A nanobody against the hydrogenase maturation factor HypA

The surface that this nanobody covers on HypA, a hydrogenase maturation factor from Bacteroidota, is built around the amino terminus and the helix that follows it. Part of another helix lies on one side, and the edge of a beta strand lies on the other.

The target sequence is: MHELSIALGIVKIAEDETAKAKATSVTKIELEIGVLSGIELDSLNFIWESAIKDTVLEFAEKEIVVIKGKGKCVDCDTEFEMENLFDPCPYCQSYFKAILQGKELRVKALEVI

The starting nanobody sequence is: EVQLLESGGGEVQPGGSLRLSCAASGFTISDYIMSWYRQAPGKQREWVSTISWSGIIDYAESVKGRFTISRDNAKNTLYLQMSSLRAEDTAVYYCAKIDIFSPGGELHFDVYWGQGTLVTVKP

Predicted complex (target, then binder):
Amino acid sequence: MHELSIALGIVKIAEDETAKAKATSVTKIELEIGVLSGIELDSLNFIWESAIKDTVLEFAEKEIVVIKGKGKCVDCDTEFEMENLFDPCPYCQSYFKAILQGKELRVKALEVI
Amino acid sequence: EVQLLESGGGEVQPGGSLRLSCAASGFTISDYIMSWYRQAPGKQREWVSTISWSGIIDYAESVKGRFTISRDNAKNTLYLQMSSLRAEDTAVYYCAKIDIFSPGGELHFDVYWGQGTLVTVKP
């Protein structure tokens, strides 16, 4: 999914939630984005200002909490931090693992007025 | 029922032009994110261009300056004007409607695809 579409999806969520609260704008938005989500944060930040112009987010503070990747090796049962989706287990070099976290793309919180 | 019908593909010489159309029914295209994607044989489907409900447009770097996305809201039709075509542009081109939903605040996308239209740029 391209970063413009992601930014526009976040705007839609913020506008829907602001309307439900009968508010007019967002003062702060908190996002959780996993390391393993495939989202390029620099690209998202680049397009962000264009996507939020004339929206409830136009003047909002944006906070991104990056969620660390975690995997569990199926062969040795070790949990390990992952930076890339295809990282092998650092203890036994297996590529067979379960992803425990790191794929998040979430609007965590909105502060509105 | 959501339907997307692409047309306008064909064979063209390098440097040539084509205009792709995507006739939409079952929804109003100006209410959604609309995109073009393409898939060359043996490759993953790749993003080409997007237009938002409010008219924000972006392009993949490989097509910027050569392709133009647009829409005609009265005809409920999305367009891709392609110019300066190259052999690397050979692909099946897909129109996409992008739905957004967020159960529990988690951002999800449903993508509705057309059947595609083949563009072949002859060597």
């Amino acid at each position: 999914m391209h970063e413009l579409s992601i930014a526009l999806g976040i705007v839609k969520i913020a506008e829907d939630e602001t309307a439900k609260a009968k508010a007019t704008s967002v003062t702060k938005i908190e996002l959780e984005i996993g390391v393993l989500s495939g989202i390029e944060l620099d690209s998202l930040n680049f397009i962000w200002e264009s996507a939020i112009k004339d929206t409830v987010l136009e003047f909002a503070e944006k906070e991104i909490v990056v969620i660390k990747g975690k995997g569990k090796c199926v062969d040795c049962d070790t949990e390990f931090e992952m930076e890339n989706l295809f990282d092998p287990c650092p203890y036994c070099q297996s590529y067979f693992k379960a992803i425990l976290q790191g794929k998040e793309l979430r609007v965590k919180a909105l502060e509105v007025i | 029922e959501v339907q997307l019908l692409e047309s306008g593909g064909g064979e063209v010489q390098p440097g040539g032009s084509l205009r792709l159309s995507c006739a939409a029914s079952g929804f109003t295209i100006s209410d959604y994110i609309m995109s073009w994607y393409r898939q060359a044989p043996g490759k993953q489907r790749e993003w080409v261009s997007t237009i938002s409900w409010s008219g924000i447009i972006d392009y993949a770097e490989s097509v910027k300056g050569r392709f133009t996305i647009s829409r005609d809201n009265a005809k409920n039709t999305l367009y891709l004007q392609m110019s300066s075509l190259r052999a690397e542009d050979t692909a099946v081109y897909y129109c996409a409607k992008i739905d957004i939903f967020s159960p529990g605040g988690e951002l999800h996308f449903d993508v509705y695809w057309g059947q595609g239209t083949l563009v072949t740029v002859k060597p």

All structures and binding effects described here are computed predictions, not experimental measurements. Residues are numbered sequentially along each chain, without an antibody numbering scheme.

In the starting design, CDR1 and CDR2 gather around target L4 and L8, while CDR3 runs from target M1 along the first helix and pairs with the strand. Each variant is made from the best design so far, called the incumbent, and is compared with it.

The first variant changes I to L at position 98 in CDR3, where the isoleucine rests against target M1. The change is predicted to help binding. L98 touches the same methionine, so the contacts alone do not explain the gain, though moving the side-chain branch away from the backbone may ease the fit. This variant becomes the incumbent.

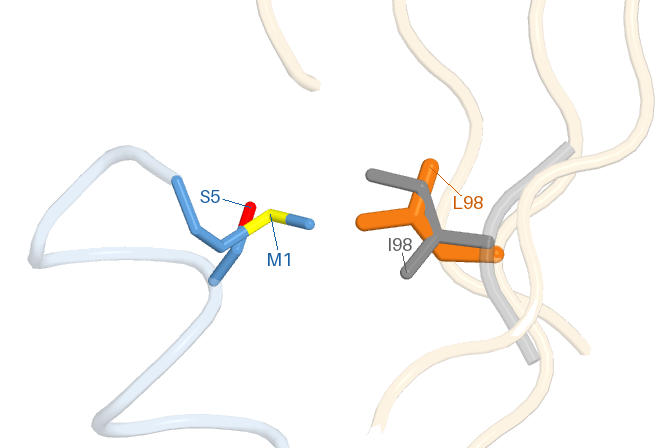
I to L at position 98 beside target M1 and S5, with the old side chain gray, the new one orange and target residues blue. Throughout, dashed lines are the polar contacts of just the one model drawn; the text follows the consensus of the predictions, so the two can differ.

The next variant combines D to L at position 58 with F to Y at position 109. In CDR2, D58 hydrogen bonds to target H2 and touches L4; in CDR3, F109 lies against target M1, S5 and I6. Predicted binding falls far below that of the incumbent. The binder cannot be placed reliably, and the loss cannot be assigned to either mutation. Removing a hydrogen bond partner and burying a new hydroxyl could both be costly.

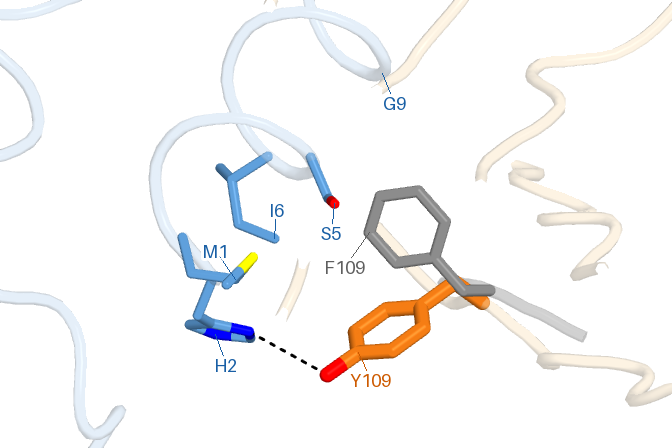
F to Y at position 109, with target M1, H2, S5, I6 and G9.

D to I at position 58 alters only the aspartate that meets target H2 and L4. Introduced into the binder, it gives a modelled affinity that is severely compromised. I58 still touches target L4, but the hydrogen bond is gone. Elsewhere, binder I56 loses target L4 and binder L98 loses target M1, while binder W53 gains target K12. The polar link to the histidine may help set how the whole nanobody sits.

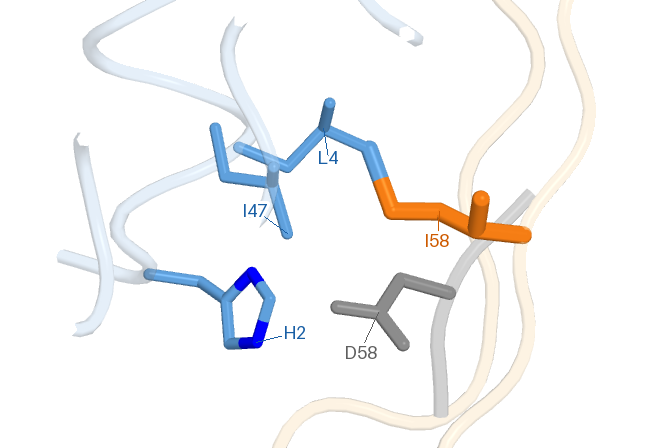
D to I at position 58, with target H2, L4 and I47.

L to Y at position 98 puts an aromatic ring in place of the leucine touching target M1. Binding is predicted to be greatly impaired. The tyrosine still reaches that methionine, so no lost contact accounts for the result. The space probably suits a compact aliphatic group better than a large ring with a polar tip, and L98 stays.

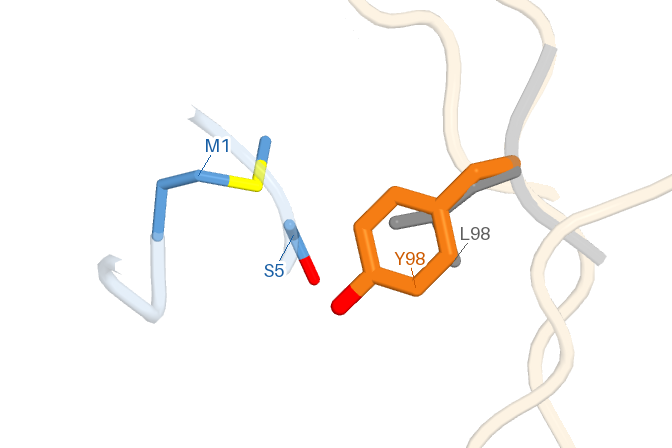
L to Y at position 98, with target M1 and S5.

I to T at position 57 changes a CDR2 residue that only grazes target L4. The change is neutral for predicted binding. Threonine is just as marginal to the interface, which probably explains why a smaller, more polar side chain matters so little. The incumbent is kept.

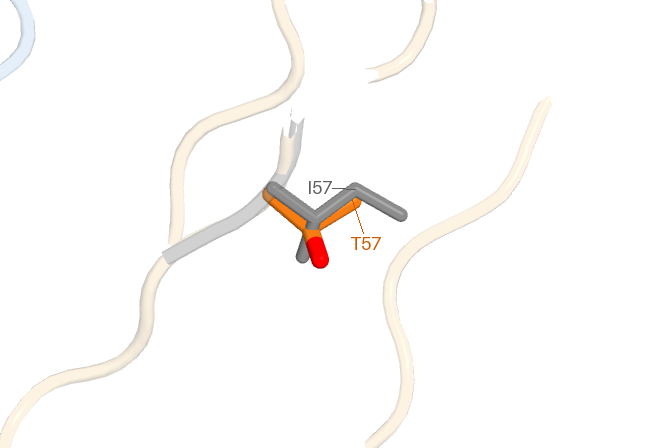
I to T at position 57, with no target residue close enough to be drawn.

F to W at position 109 enlarges the ring that sits against target M1, S5 and I6. Computed binding drops steeply relative to the incumbent. No dependable arrangement of the complex emerges, so the new contacts are unknown. A likely reading is that the space at the start of the helix fits a phenyl ring and has little room for an indole.

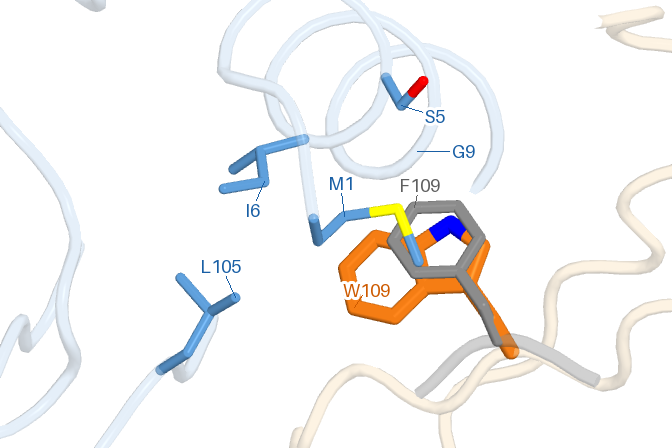
F to W at position 109, with target M1, S5, I6, G9 and L105.

Another variant pairs I to L at position 56 with G to A at position 104. In the incumbent, I56 of CDR2 touches target L4, and G104 of CDR3 brushes target R106. Together, the mutations give a predicted affinity that is about conserved. L56 reaches target S50 and A51 as well as L4, while A104 remains peripheral. Either the wider contact adds little here or the two mutations offset each other, and the pair is not carried forward.

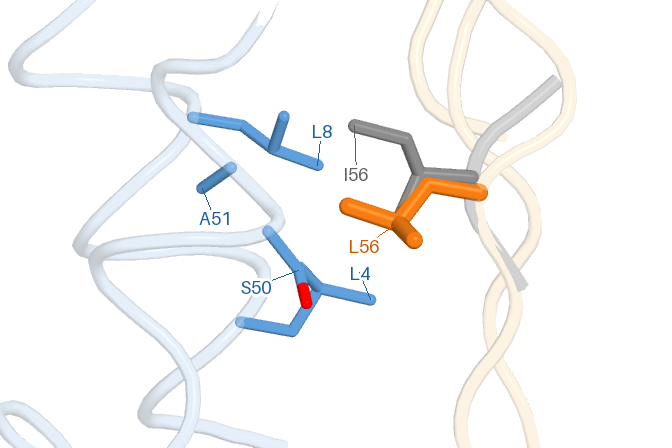
I to L at position 56, with target L4, L8, S50 and A51.

T to V at position 50 swaps a hydroxyl for a methyl group on a CDR2 residue that touches target L4. Modelled binding is impaired. Valine has nearly the same shape and keeps that contact, leaving the decline unexplained. The hydroxyl may suit the partly polar surroundings or support the binder's own structure.

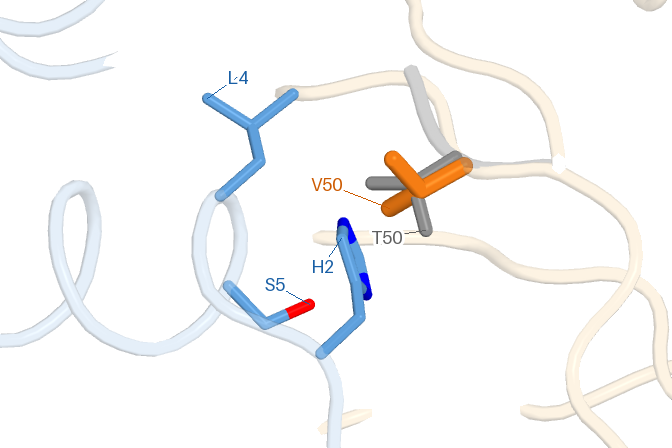
T to V at position 50, with target H2, L4 and S5.

S to R at position 52 comes together with F to R at position 109. S52 in CDR2 lies against target L8, and F109 covers target M1, S5 and I6. The double change is predicted to hurt binding badly, and it leaves the binder's position uncertain. Long, charged side chains are plausibly hard to fit against these largely nonpolar patches, but their separate effects are unknown.

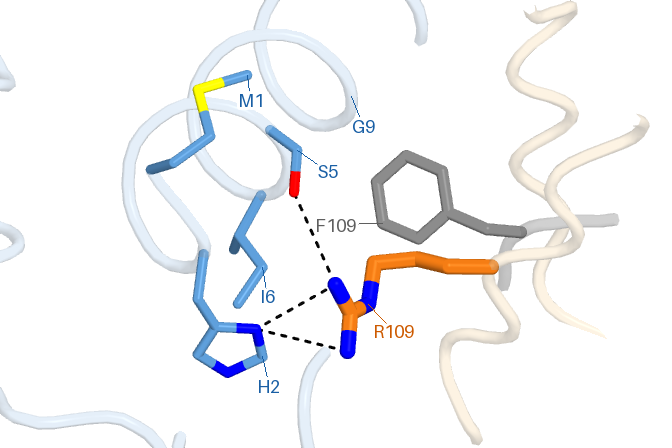
F to R at position 109, with target M1, H2, S5, I6 and G9.

E to I at position 106 replaces a CDR3 glutamate that touches target L105, hydrogen bonds to its backbone and forms a salt bridge with target R106. Predicted binding is down against the incumbent. Isoleucine leans on target R106 but supplies neither polar interaction, which suggests that nonpolar contact does not make up for them in this design.

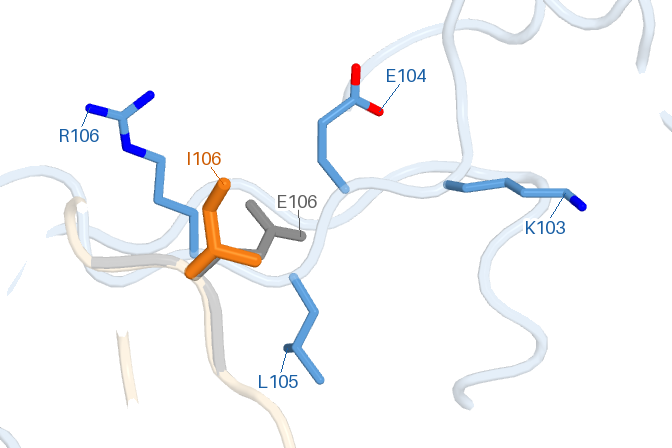
E to I at position 106, with target K103, E104, L105 and R106.

I to H at position 100 alters a CDR3 residue that lies over G9 and K12 of the target helix. The resulting affinity is expected to be heavily compromised. The complex has no trustworthy geometry from which to read contacts. Glycine leaves a shallow hollow on a helix, and isoleucine probably fits this one, beside the lysine's hydrocarbon stem, better than a flat, polar imidazole does.

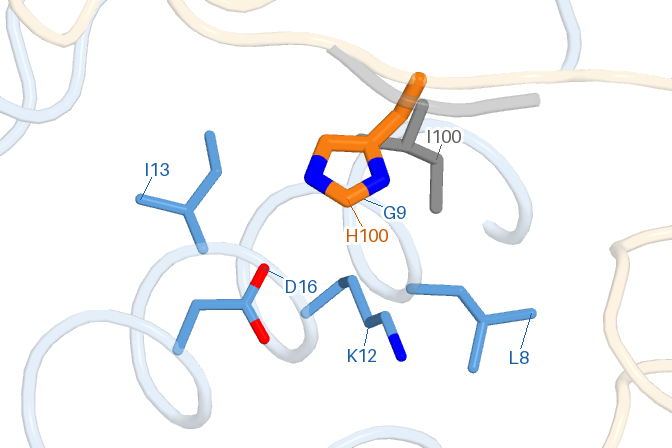
I to H at position 100, with target L8, G9, K12, I13 and D16.

I to V at position 57 shortens the side chain of the residue that skims target L4. Computed binding is essentially preserved, and the incumbent stands. Valine makes equally faint contact. As with threonine, the likely reason is that this side chain contributes little to the interface directly.

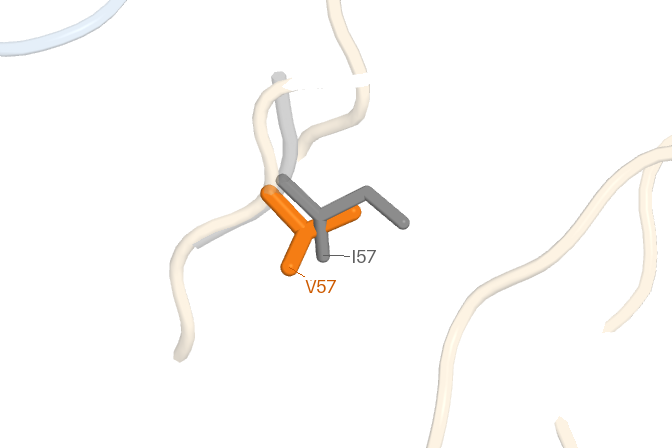
I to V at position 57, with no target residue near enough to show.

G to P at position 105 changes a CDR3 residue whose main chain hydrogen bonds to the main chain of target V107. The change is predicted to hurt binding severely. No reliable bound structure results. Proline lacks an amide hydrogen and restricts backbone angles, and either property could disrupt pairing with the target strand.

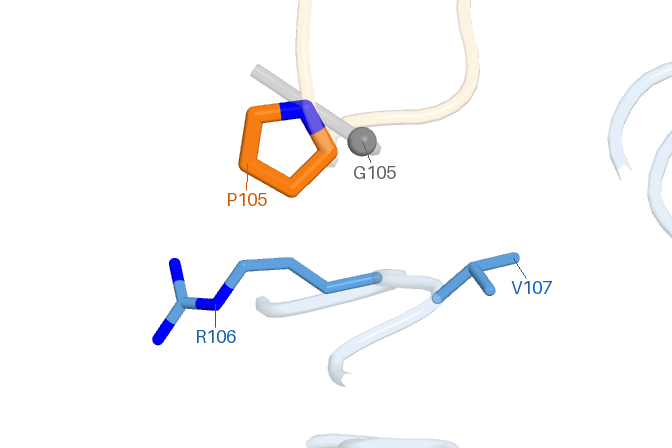
G to P at position 105, with target R106 and V107.

L to N at position 107 replaces a CDR3 leucine nestled among target I6, G9, I13 and L105, with a backbone hydrogen bond to the last of these. Modelled binding is far below the incumbent's, and the binder has no well-defined placement. Asparagine is close to leucine in size, so the probable fault is a polar amide in the hydrophobic groove between helix and strand.

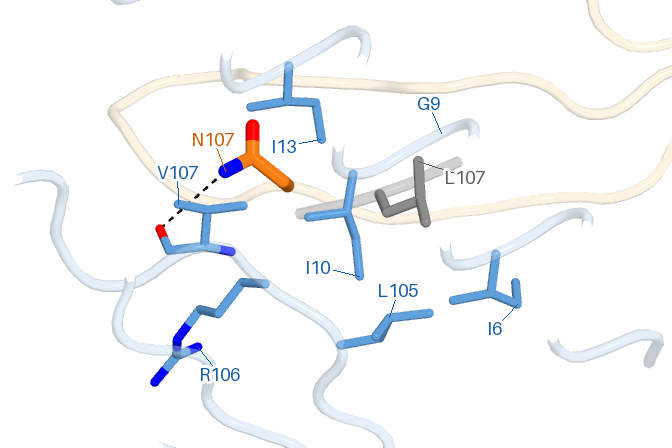
L to N at position 107, with target I6, G9, I10, I13 and L105.

W to K at position 53 exchanges a CDR2 ring resting on target L8 for a flexible, charged chain. The mutation gives a predicted affinity that is compromised. Lysine makes no persistent contact with the target. Losing cover over the leucine is the likely cost, and the positive charge of nearby target K12 may add to it.

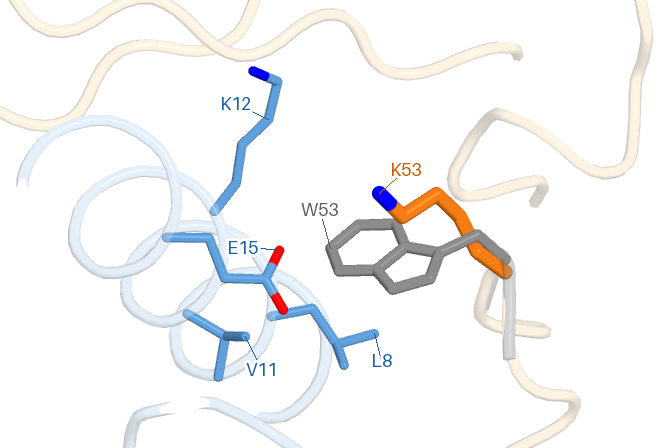
W to K at position 53, with target L8, V11, K12 and E15.

I to N at position 33 changes a CDR1 residue that also touches target L8. Binding is computed to be strongly impaired. The new contacts cannot be read because the placement is uncertain. Asparagine would probably have to shed water beside a leucine side chain that offers no hydrogen bond in return.

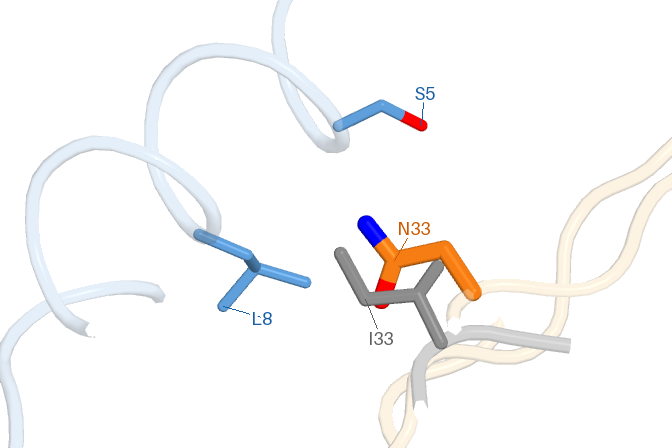
I to N at position 33, with target S5 and L8.

I to T at position 100 puts a smaller, more polar residue, still beta-branched, where isoleucine meets target G9 and K12. The change hurts predicted binding greatly. Threonine makes only glancing contact with those residues. Taken with the histidine variant, this suggests that the site needs both the reach and the nonpolar character of isoleucine.

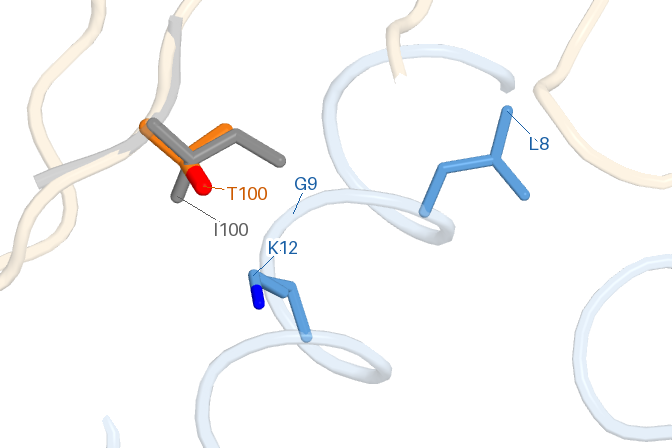
I to T at position 100, with target L8, G9 and K12.

The next variant joins I to L at position 56 with I to N at position 57. I56 touches target L4, which I57 scarcely reaches. Predicted binding is up, and this variant becomes the incumbent with both mutations. L56 again spans target L4, S50 and A51, while N57 stays at the margin. Bridging the two helices may help, but the same leucine brings no predicted gain when paired with binder A104, and N57 is not tested alone. The credit therefore belongs to the pair.

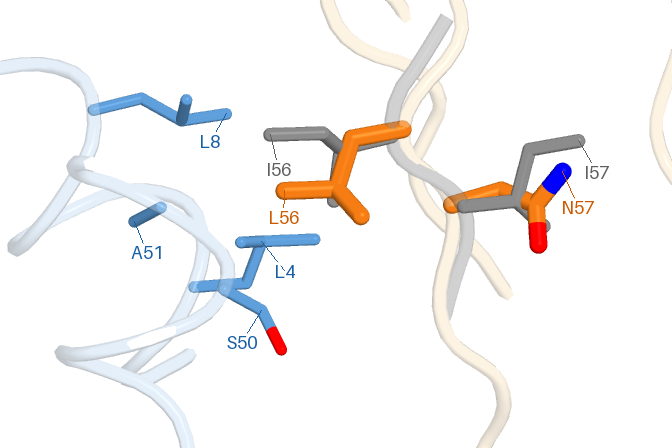
I to L at position 56 and I to N at position 57, with target L4, L8, S50 and A51.

G to L at position 105 adds a side chain to the residue whose backbone bonds to target V107. Introduced into the binder, it gives a modelled affinity that is improved, and it is carried forward. The leucine keeps the backbone bond and now lies against target E17 and V107. Next door, binder E106 loses its contact and hydrogen bond with target L105 and settles against target R106. The added packing probably outweighs those losses while leaving the strands paired.

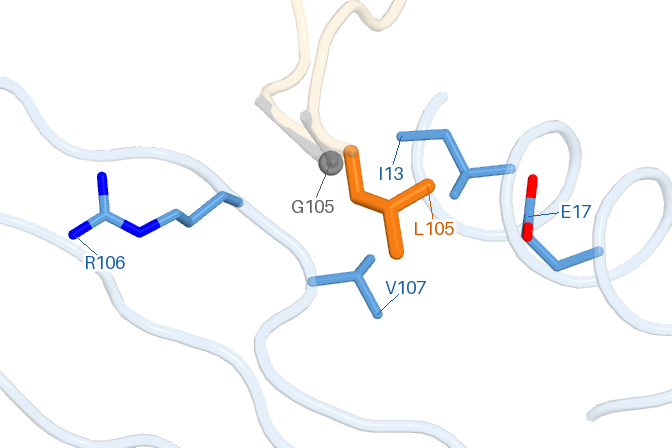
G to L at position 105, with target I13, E17, R106 and V107.

This variant is the best of the series, with a confidently modelled interface and predicted binding far better than that of the starting design. It carries I to L at position 56, I to N at position 57, I to L at position 98 and G to L at position 105.

Its sequence is: EVQLLESGGGEVQPGGSLRLSCAASGFTISDYIMSWYRQAPGKQREWVSTISWSGLNDYAESVKGRFTISRDNAKNTLYLQMSSLRAEDTAVYYCAKLDIFSPGLELHFDVYWGQGTLVTVKP

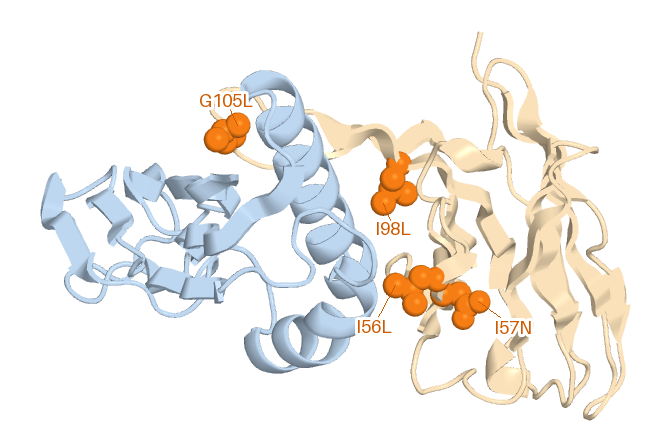
The whole final complex, with the target pale blue, the binder pale orange and the side chains that differ from the start as orange spheres.

Against this surface of HypA, the predictions favor a CDR3 that pairs with the target strand and lays closely fitted hydrophobic side chains along the first helix. Binder positions 105 and 107 supply backbone hydrogen bonds to target V107 and L105, respectively, and leucine is the preferred residue among those tried at both. Binder I100 covers target G9 and K12, binder L98 meets target M1, and binder F109 fits the start of the helix. Across the helix, binder I33 and W53 give target L8 nonpolar cover, with the small S52 alongside. Binder L56, favored together with N57, links target L4 to the neighboring helix.

The predictions also favor keeping some polar residues. Binder T50, D58 and E106 each fare better than the hydrophobic replacements tried, although D58 is not among the final design's contacts and E106 no longer shows its polar interactions there. Position 57 tolerates several side chains. The changes to avoid are proline in the paired strand, larger rings at positions 98 and 109, and polar or charged residues in place of the hydrophobic contacts at positions 33, 53, 100 and 107.